User: The target is a DUF357 domain-containing protein from a Candidatus Bathyarchaeota archaeon.

Target sequence: MGWEDDKMKMESLIEKYVQKTEAVLKKIELAEKPVFDSSKIDEVVNEAKRYLEDAKYYLSKRRLETSLASVAYSEGLLDALRMLDLVKFEW

Starting minibinder sequence: SKEKILEEVFDEIRELNKDDEIFLEVFERLEKLNPPYFKTDLDLVAEKLGEDASDEEVYDLAFDVFSVIFNKNKDMRKEG

Structure prediction before any mutation:
């Protein structure tokens, strides 16, 4: 059972992260000359995009916990790529 | 095998966070939704290290990578 305030807070949080993730995906760049096949990097970026789309879908269905998990995983993938020095972006 | 490494990494991350119900719920939701994508993420770790990397080296880097991913989920749920 959740209060109405808790749901509105979660929806606002999800919308904030969706907007941030969309902005990153528009500006994200591959790091200089990766040593290995960049198609794997592209696959993970596309995975992040799919999770972002899932988050929007689940938000529209008011599946807020699943929506938040989806956008959080999307952002986590992008942070992991940056940690590995495979892409460049700023939050 | 890569599947065994992934299972071991996830088991360790779950054990370290076993008292965090929010973390465990997010972990289970993501694992059930798209298990093939975790393998893709592990493949990226293995390629970063190169073909000569030992299973231990792959495990250690994968642990760090997946810890970043799952801690992002935890941190975002705690905001607000």
């Amino acid at each position: 059972m959740g209060w109405e305030d808790d749901k509105m807070k979660m929806e606002s949080l999800i919308e904030k992260y969706v907007q941030k993730t969309e902005a990153v995906l528009k500006k994200i760049e591959l790091a200089e000359k990766p040593v290995f096949d960049s198609s794997k990097i592209d696959e993970v970026v596309n995975e992040a995009k799919r999770y972002l789309e899932d988050a929007k879908y689940y938000l529209s269905k008011r599946r807020l916990e699943t929506s938040l998990a989806s956008v959080a995983y999307s952002e986590g993938l992008l942070d992991a790529l940056r940690m590995l020095d495979l892409v460049k972006f700023e939050w | 095998s890569k599947e065994k490494i992934l299972e071991e990494v996830f088991d360790e991350i779950r054990e370290l966070n076993k008292d965090d119900e929010i973390f465990l719920e997010v972990f289970e939701r993501l694992e059930k939704l798209n298990p093939p994508y975790f393998k893709t993420d592990l493949d990226l770790v293995a390629e970063k290290l190169g073909e000569d990397a030992s299973d231990e080296e792959v495990y250690d880097l994968a642990f760090d990578v997946f810890s970043v991913i799952f801690n992002k989920n935890k941190d975002m749920r705690k905001e607000g």

All structures and binding effects here are computed predictions, not laboratory measurements.

I'm worried Leu30Trp+Gly50Trp in the binder might wreck binding. Should I be?

Advisor: Yes, binding is predicted to worsen. In the parent, Leu30 on helix 2 rests against the target's Ala69 and Tyr73, while loop residue Gly50 makes no steady contact. The mutant has no reliable pose. Tryptophan may crowd the interface or strain the loop.

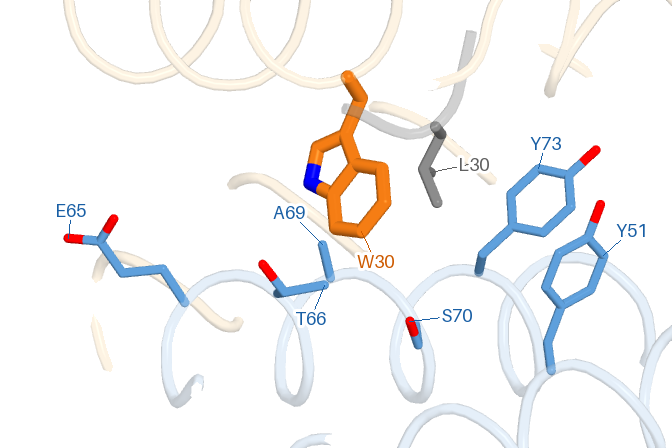
Leu30Trp near target Ala69 and Tyr73, with the old side chain gray, the new one orange and target residues blue. Dashes in these pictures mark polar contacts in a single prediction; the text goes by what most predictions agree on, which may be fewer bonds.

User: Does Leu44Tyr+Glu47Ala weaken the interaction?

Advisor: Yes, it weakens the modelled interaction. On binder helix 3, Leu44 lies against the target's Lys40 and Leu86, and Glu47 grazes the target's Phe36 and Lys40. Tyrosine may fit poorly in leucine's place, but the mutant's position is too uncertain to tell.

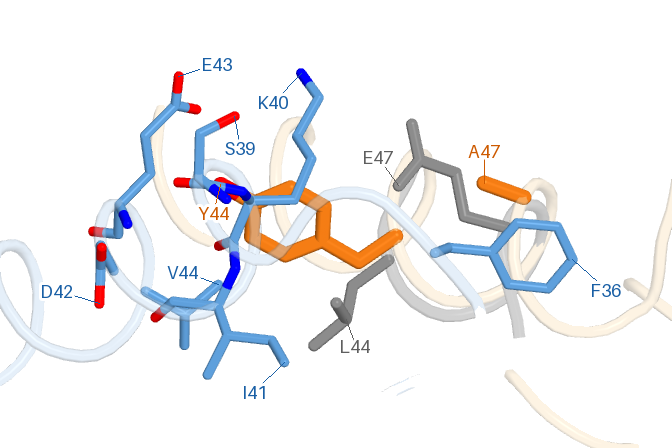
Leu44Tyr+Glu47Ala overlaid on the parent's pose, near target Phe36 and Lys40.

User: If I introduce Glu25Tyr+Lys48Val, what happens to binding?

Advisor: Predicted binding decreases. Replacing binder Glu25 removes a negative charge near the target's Glu65, but valine cannot reproduce the hydrogen bond from binder Lys48 to the backbone of target Leu84. That loss may outweigh any relief, though no dependable pose confirms it.

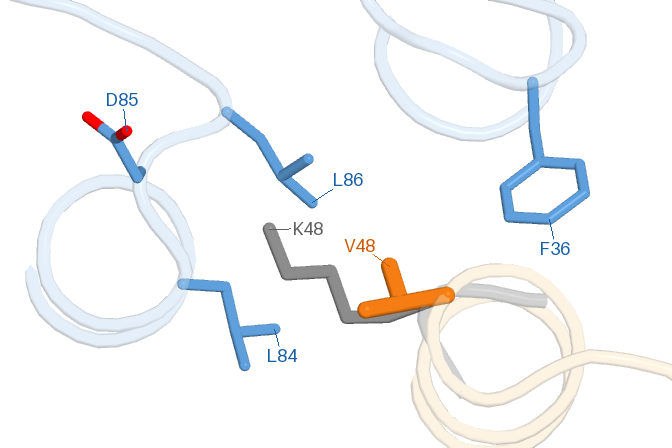
Lys48Val overlaid on the parent's pose, near target Leu84 and Asp85.

User: Should I worry that Leu33Phe+Leu61Phe might hurt binding?

Advisor: Yes, binding is expected to suffer. Binder Leu33 only brushes target Thr66, while Leu61 on helix 4 meets target Leu84. Both positions stay hydrophobic, so size or shape may be the trouble, but the rings cannot be placed reliably.

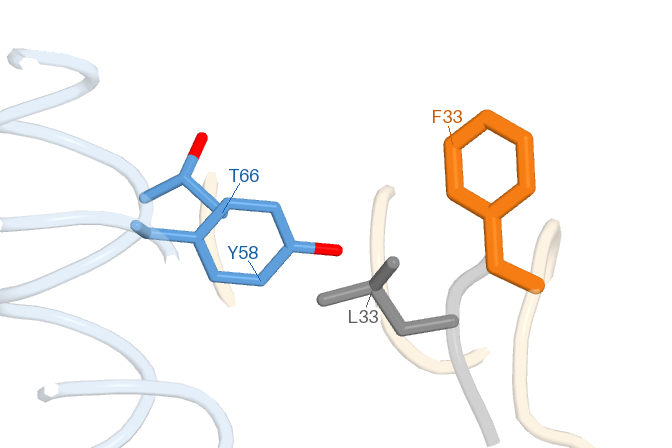
Leu33Phe overlaid on the parent's pose, near target Tyr58 and Thr66.

User: Does Glu79Val+Gly80Ala loosen the interaction?

Advisor: Yes, the predicted interaction is weaker. Binder Glu79 touches the target's Leu13, forms a salt bridge with its Lys16 and hydrogen-bonds to its Tyr17. The backbone of binder Gly80 bonds to target Lys9. The new contacts are unresolved, but valine can make neither of glutamate's polar links, a plausible cost.

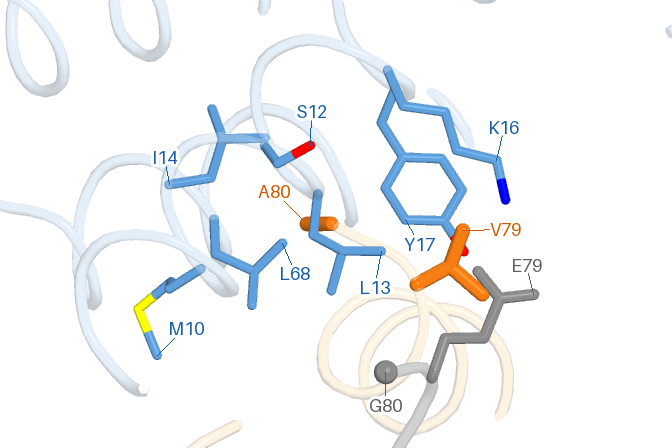
Glu79Val+Gly80Ala overlaid on the parent's pose, near target Leu13, Lys16 and Tyr17.

User: Suppose I introduce Asp64Tyr+Glu79Ile. What happens?

Advisor: Computed binding decreases, and no clear pose emerges. In the parent, Asp64 hardly reaches target Met83. Isoleucine at binder position 79, like valine, cannot pair with target Lys16 or bond to Tyr17, which suggests a shared cause without clearing Asp64Tyr.

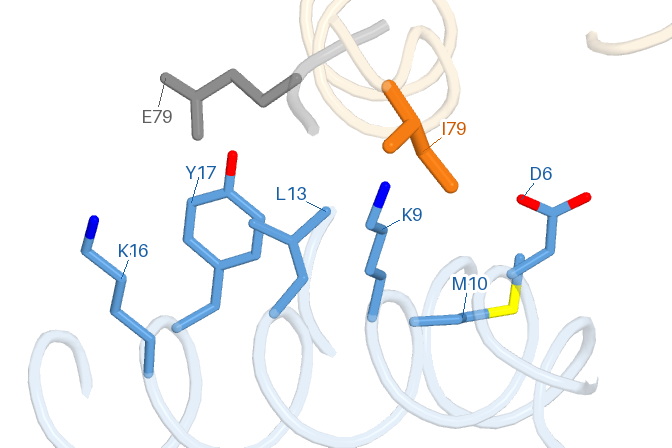
Glu79Ile near target Leu13, Lys16 and Tyr17.

User: I'm worried about Leu30Ala+Leu44Arg. Should I be?

Advisor: Yes, binding is predicted to decline. Alanine shortens the binder side chain that reaches target Ala69 and Tyr73, and arginine puts a positive charge where leucine meets target Lys40 and Leu86. Lost packing and repulsion are both plausible, although the mutant's placement is uncertain.

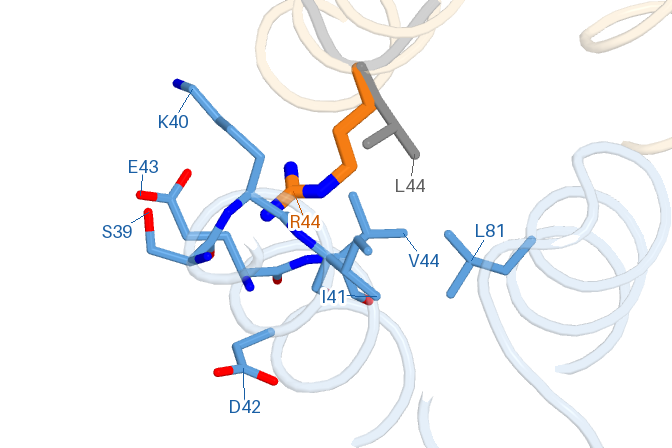
Leu44Arg overlaid on the parent's pose, near target Lys40 and Val44.

User: Does Phe38Ala+Leu44Lys weaken the interaction?

Advisor: Yes, it weakens in the prediction, with no trustworthy pose. Alanine removes the binder ring that leans on target Tyr73, while lysine brings charge to the spot beside target Lys40 and Leu86. Either could undermine the hydrophobic face of helix 3.

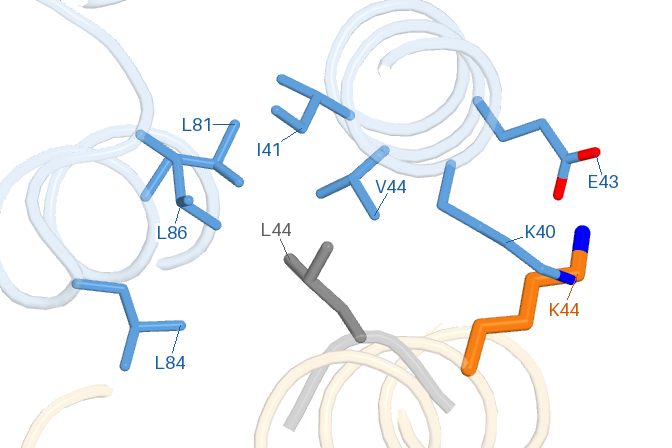
Leu44Lys overlaid on the parent's pose, near target Lys40 and Leu86.

User: What happens to binding with Asp41Arg+Ile69Met?

Advisor: Modelled binding drops. Binder Asp41 hydrogen-bonds to target Tyr73 but sits near the like-charged target Glu47. Binder Ile69 nestles among the target's Tyr73, Gly76, Leu77 and Ala80. Arginine may be too long, or flexible methionine may fit less snugly, and without a settled pose both remain guesses.

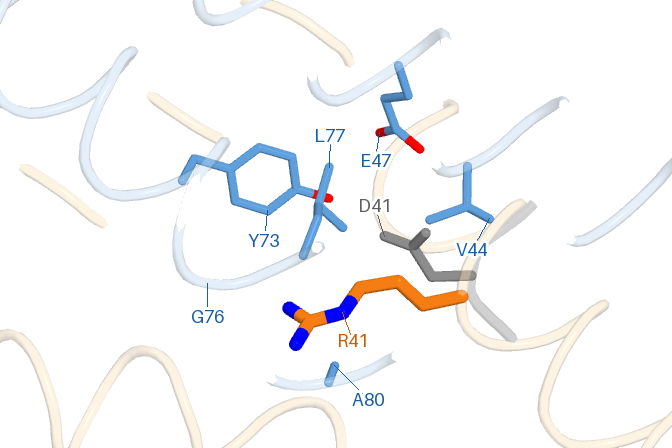
Asp41Arg overlaid on the parent's pose, near target Val44, Glu47 and Tyr73.

User: Should I fear for binding with Asp43Leu+Asn73Leu?

Advisor: Yes, it is predicted to worsen. Binder Asp43 forms a salt bridge with target Lys40, and binder Asn73 touches target Ala72. Where the leucines end up is unclear, but their added hydrophobic surface may not repay the lost charge pair.

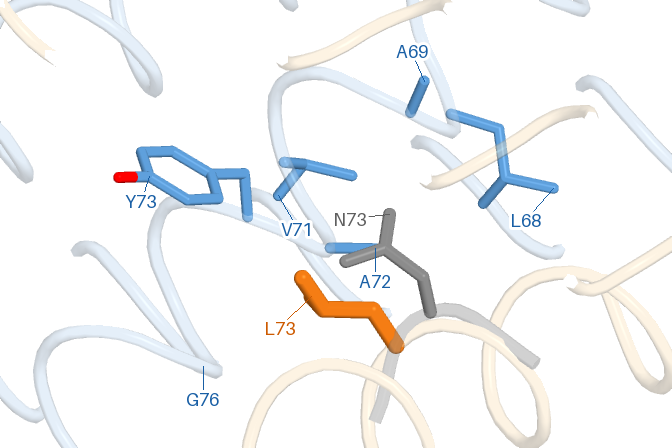
Asn73Leu overlaid on the parent's pose, near target Ala69 and Ala72.

User: Does Tyr37Thr+Asp64Arg weaken the interaction?

Advisor: No, the predicted interaction tightens greatly, and this mutant becomes the parent. On binder helix 3, Tyr37 lies against the target's Glu47 and Arg50, hydrogen-bonding to the latter. The smaller threonine instead meets the target's Glu43, Val44 and Glu47. On helix 4, Arg64 rests on target Met83, which aspartate hardly reaches.

Elsewhere, binder Thr40, Asp43 and Val45 gain packing against target Glu43, Lys40 and Leu84, respectively. Binder Asp41 no longer sits close to the negative charge of target Glu47, while binder Asn73 loses its packing on target Ala72. Removing the bulky ring may let helix 3 settle closer, but neither mutation can be credited alone.

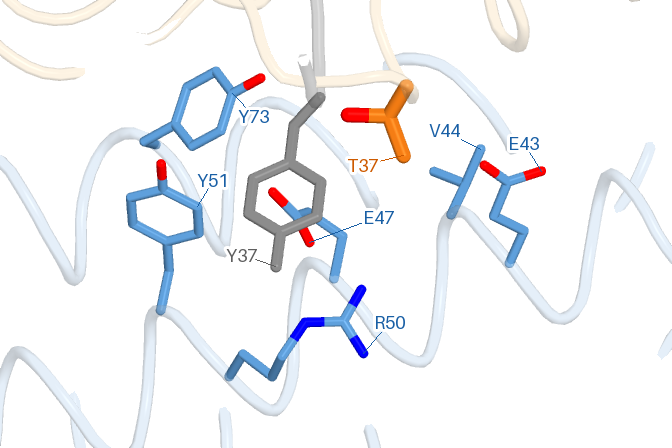
Tyr37Thr near target Glu43, Val44, Glu47 and Arg50.

User: If I add Val26Trp+Met76Asn to this parent, what happens?

Advisor: Predicted binding falls sharply. Tryptophan at binder position 26 keeps valine's contact with target Ala69 and adds Tyr73. However, binder Met76 spans the target's Tyr17, Leu68, Val71, Ala72 and Glu75, and asparagine retains only Tyr17. A short polar side chain probably leaves this largely hydrophobic patch unfilled.

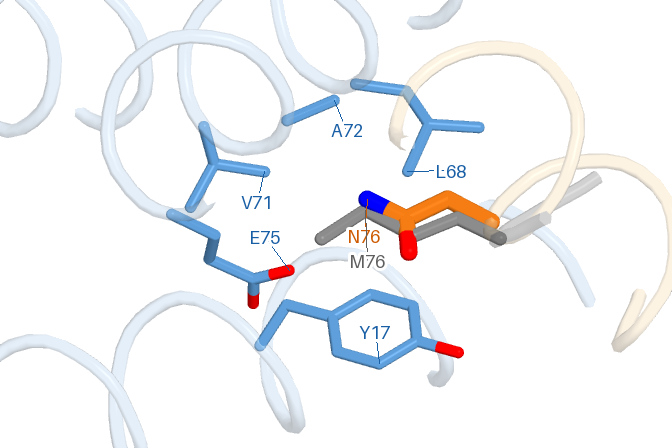
Met76Asn near target Tyr17, Leu68, Val71 and Ala72.

User: I'm worried Leu44Lys+Lys48Phe might wreck binding. Should I be?

Advisor: Yes, binding is predicted to be far worse, with no reliable pose. In this parent, Lys48 has a salt bridge to target Asp85 as well as its bond to the backbone of target Leu84. Phenylalanine can form neither, and lysine at binder position 44 may be repelled by target Lys40.

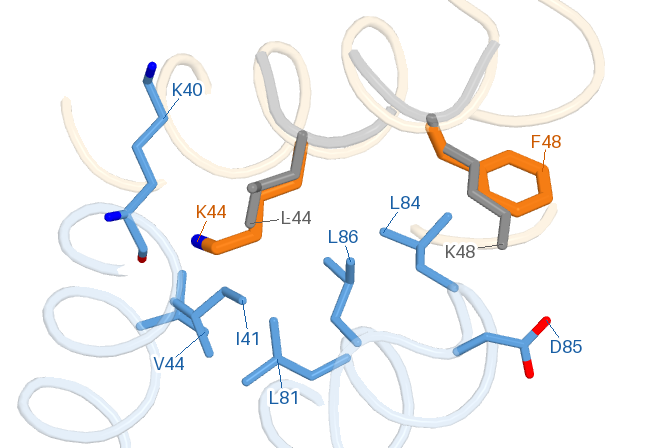
Leu44Lys+Lys48Phe overlaid on the parent's pose, near target Lys40, Leu84 and Asp85.

User: Does Leu44Met+Glu47Asp weaken the interaction?

Advisor: Yes, the modelled interaction is much weaker, conservative as both mutations are. The parent's Glu47 forms a salt bridge with target Lys40, which the shorter aspartate may struggle to reach. Methionine may also miss leucine's fit against target Lys40 and Leu86. The mutant's pose is too uncertain to explain so large a loss.

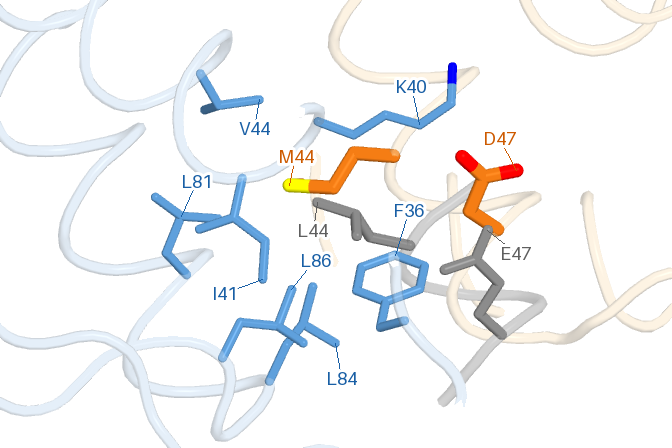
Leu44Met+Glu47Asp near target Phe36, Lys40 and Leu86.

User: Suppose I introduce Pro36Gly+Ile69Val. What happens to binding?

Advisor: Computed binding decreases steeply. Valine at binder position 69 still touches target Tyr73 and Gly76 but loses Leu77 and Ala80. Binder position 36 only skims target Glu43 either way, though glycine could loosen helix 3.

Other contacts shift too: binder Asn34 gains a hydrogen bond to target Tyr51, but binder Thr37 and Thr40 leave target Val44, and binder Met76 leaves target Val71. Thinner hydrophobic packing is a likely cause.

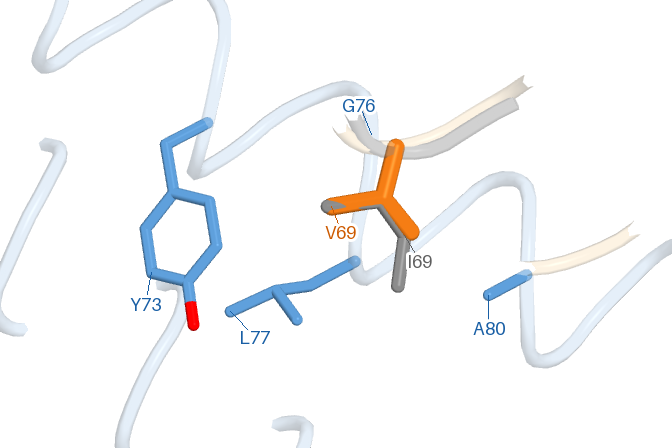
Ile69Val near target Tyr73, Gly76, Leu77 and Ala80.

User: Is Val45Gln+Glu79Val cause for worry?

Advisor: Yes, binding is expected to worsen greatly, and the mutant finds no clear pose. Glutamine puts a polar group where binder Val45 meets target Leu84. Replacing binder Glu79 again gives up the links to target Lys16 and Tyr17. Both mutations could contribute.

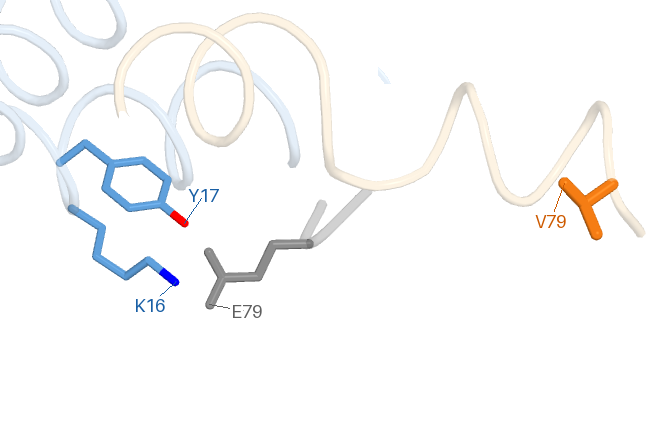
Glu79Val overlaid on the parent's pose, near target Lys16 and Tyr17.

User: Does Asp41Leu+Gly80Leu weaken the interaction?

Advisor: No, the predicted interaction tightens, and this mutant becomes the parent. Binder Asp41 only grazes target Val44 and Leu77, whereas leucine sits against Val44. At the binder's tip, Gly80 scarcely reaches target Leu13, but leucine covers the target's Lys9, Met10 and Leu13.

Binder Val65, Val68 and Glu79 also gain packing against target Ala80, Met83 and Leu13, respectively, while binder Arg64 loses its packing on Met83. Both leucines seem to use available nonpolar surface, though their shares cannot be separated.

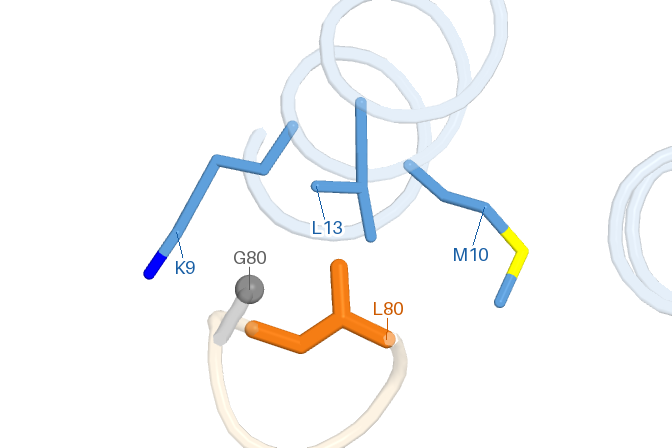
Gly80Leu near target Lys9, Met10 and Leu13.

User: What happens to binding if I add Glu56Lys+Asn73His?

Advisor: Predicted binding stays about the same, so the parent is kept. Binder position 56 has no steady target contact with either charge. Histidine at binder position 73 rests on target Leu68 and Ala69, which asparagine only brushes. Meanwhile binder Leu30 loses target Tyr51 and binder Arg77 loses target Leu68, so the gains and losses may cancel.

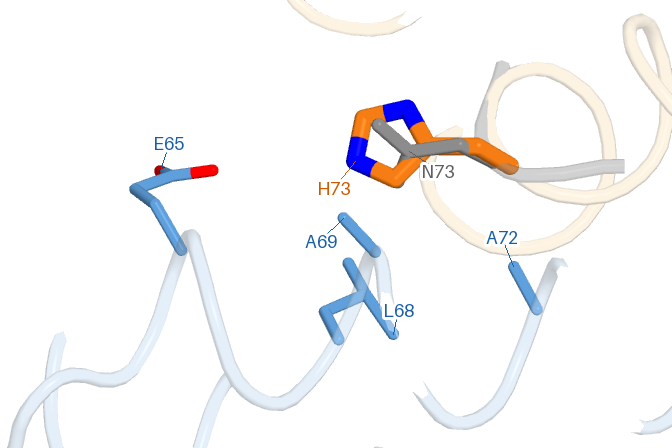
Asn73His near target Leu68, Ala69 and Ala72.

User: Which design is best overall, and what does this target want from a binder?

Advisor: The best carries Tyr37Thr+Asp41Leu+Asp64Arg+Gly80Leu and is predicted to bind far better than the starting design.

Its sequence: SKEKILEEVFDEIRELNKDDEIFLEVFERLEKLNPPTFKTLLDLVAEKLGEDASDEEVYDLAFRVFSVIFNKNKDMRKEL

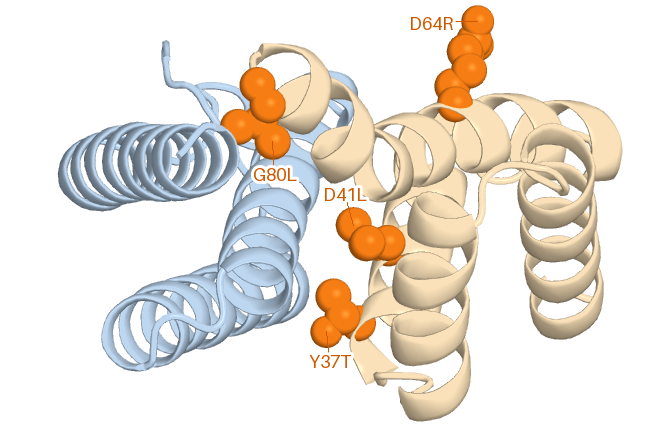
The final complex, with the target pale blue, the binder pale orange and side chains that differ from the start as orange spheres.

The predictions favor well-fitted hydrophobic side chains along binder helices 3 and 4. On helix 4, Ile69 fills the patch around target Gly76 and Ala80, Met76 reaches between target Tyr17 and Leu68, and Leu61, Val65 and Val68 cover the area of target Met83 and Leu84. Just beyond, Leu80 extends the interface to target Met10 and Leu13.

On helix 3, they favor a compact Thr37 and a nonpolar Leu41 against target Val44, with Leu44 against target Leu86 and Val45 against target Leu84. Binder Phe38 and Leu30 both lean on target Tyr73. Binder Arg64 is retained, but its contact does not persist and its role is uncertain.

Around this core, the predictions favor complementary charges: binder Glu47 with target Lys40, binder Lys48 with target Asp85, binder Lys72 with target Asp79, and binder Glu79 with target Lys16, backed by a hydrogen bond to target Tyr17.

They argue against shortening the binder's Ile69 or Met76, replacing its Leu30 or Leu44, or trading its Lys48 or Glu79 for hydrophobic residues. Because every mutant pairs two mutations, each of these single-position preferences remains an inference.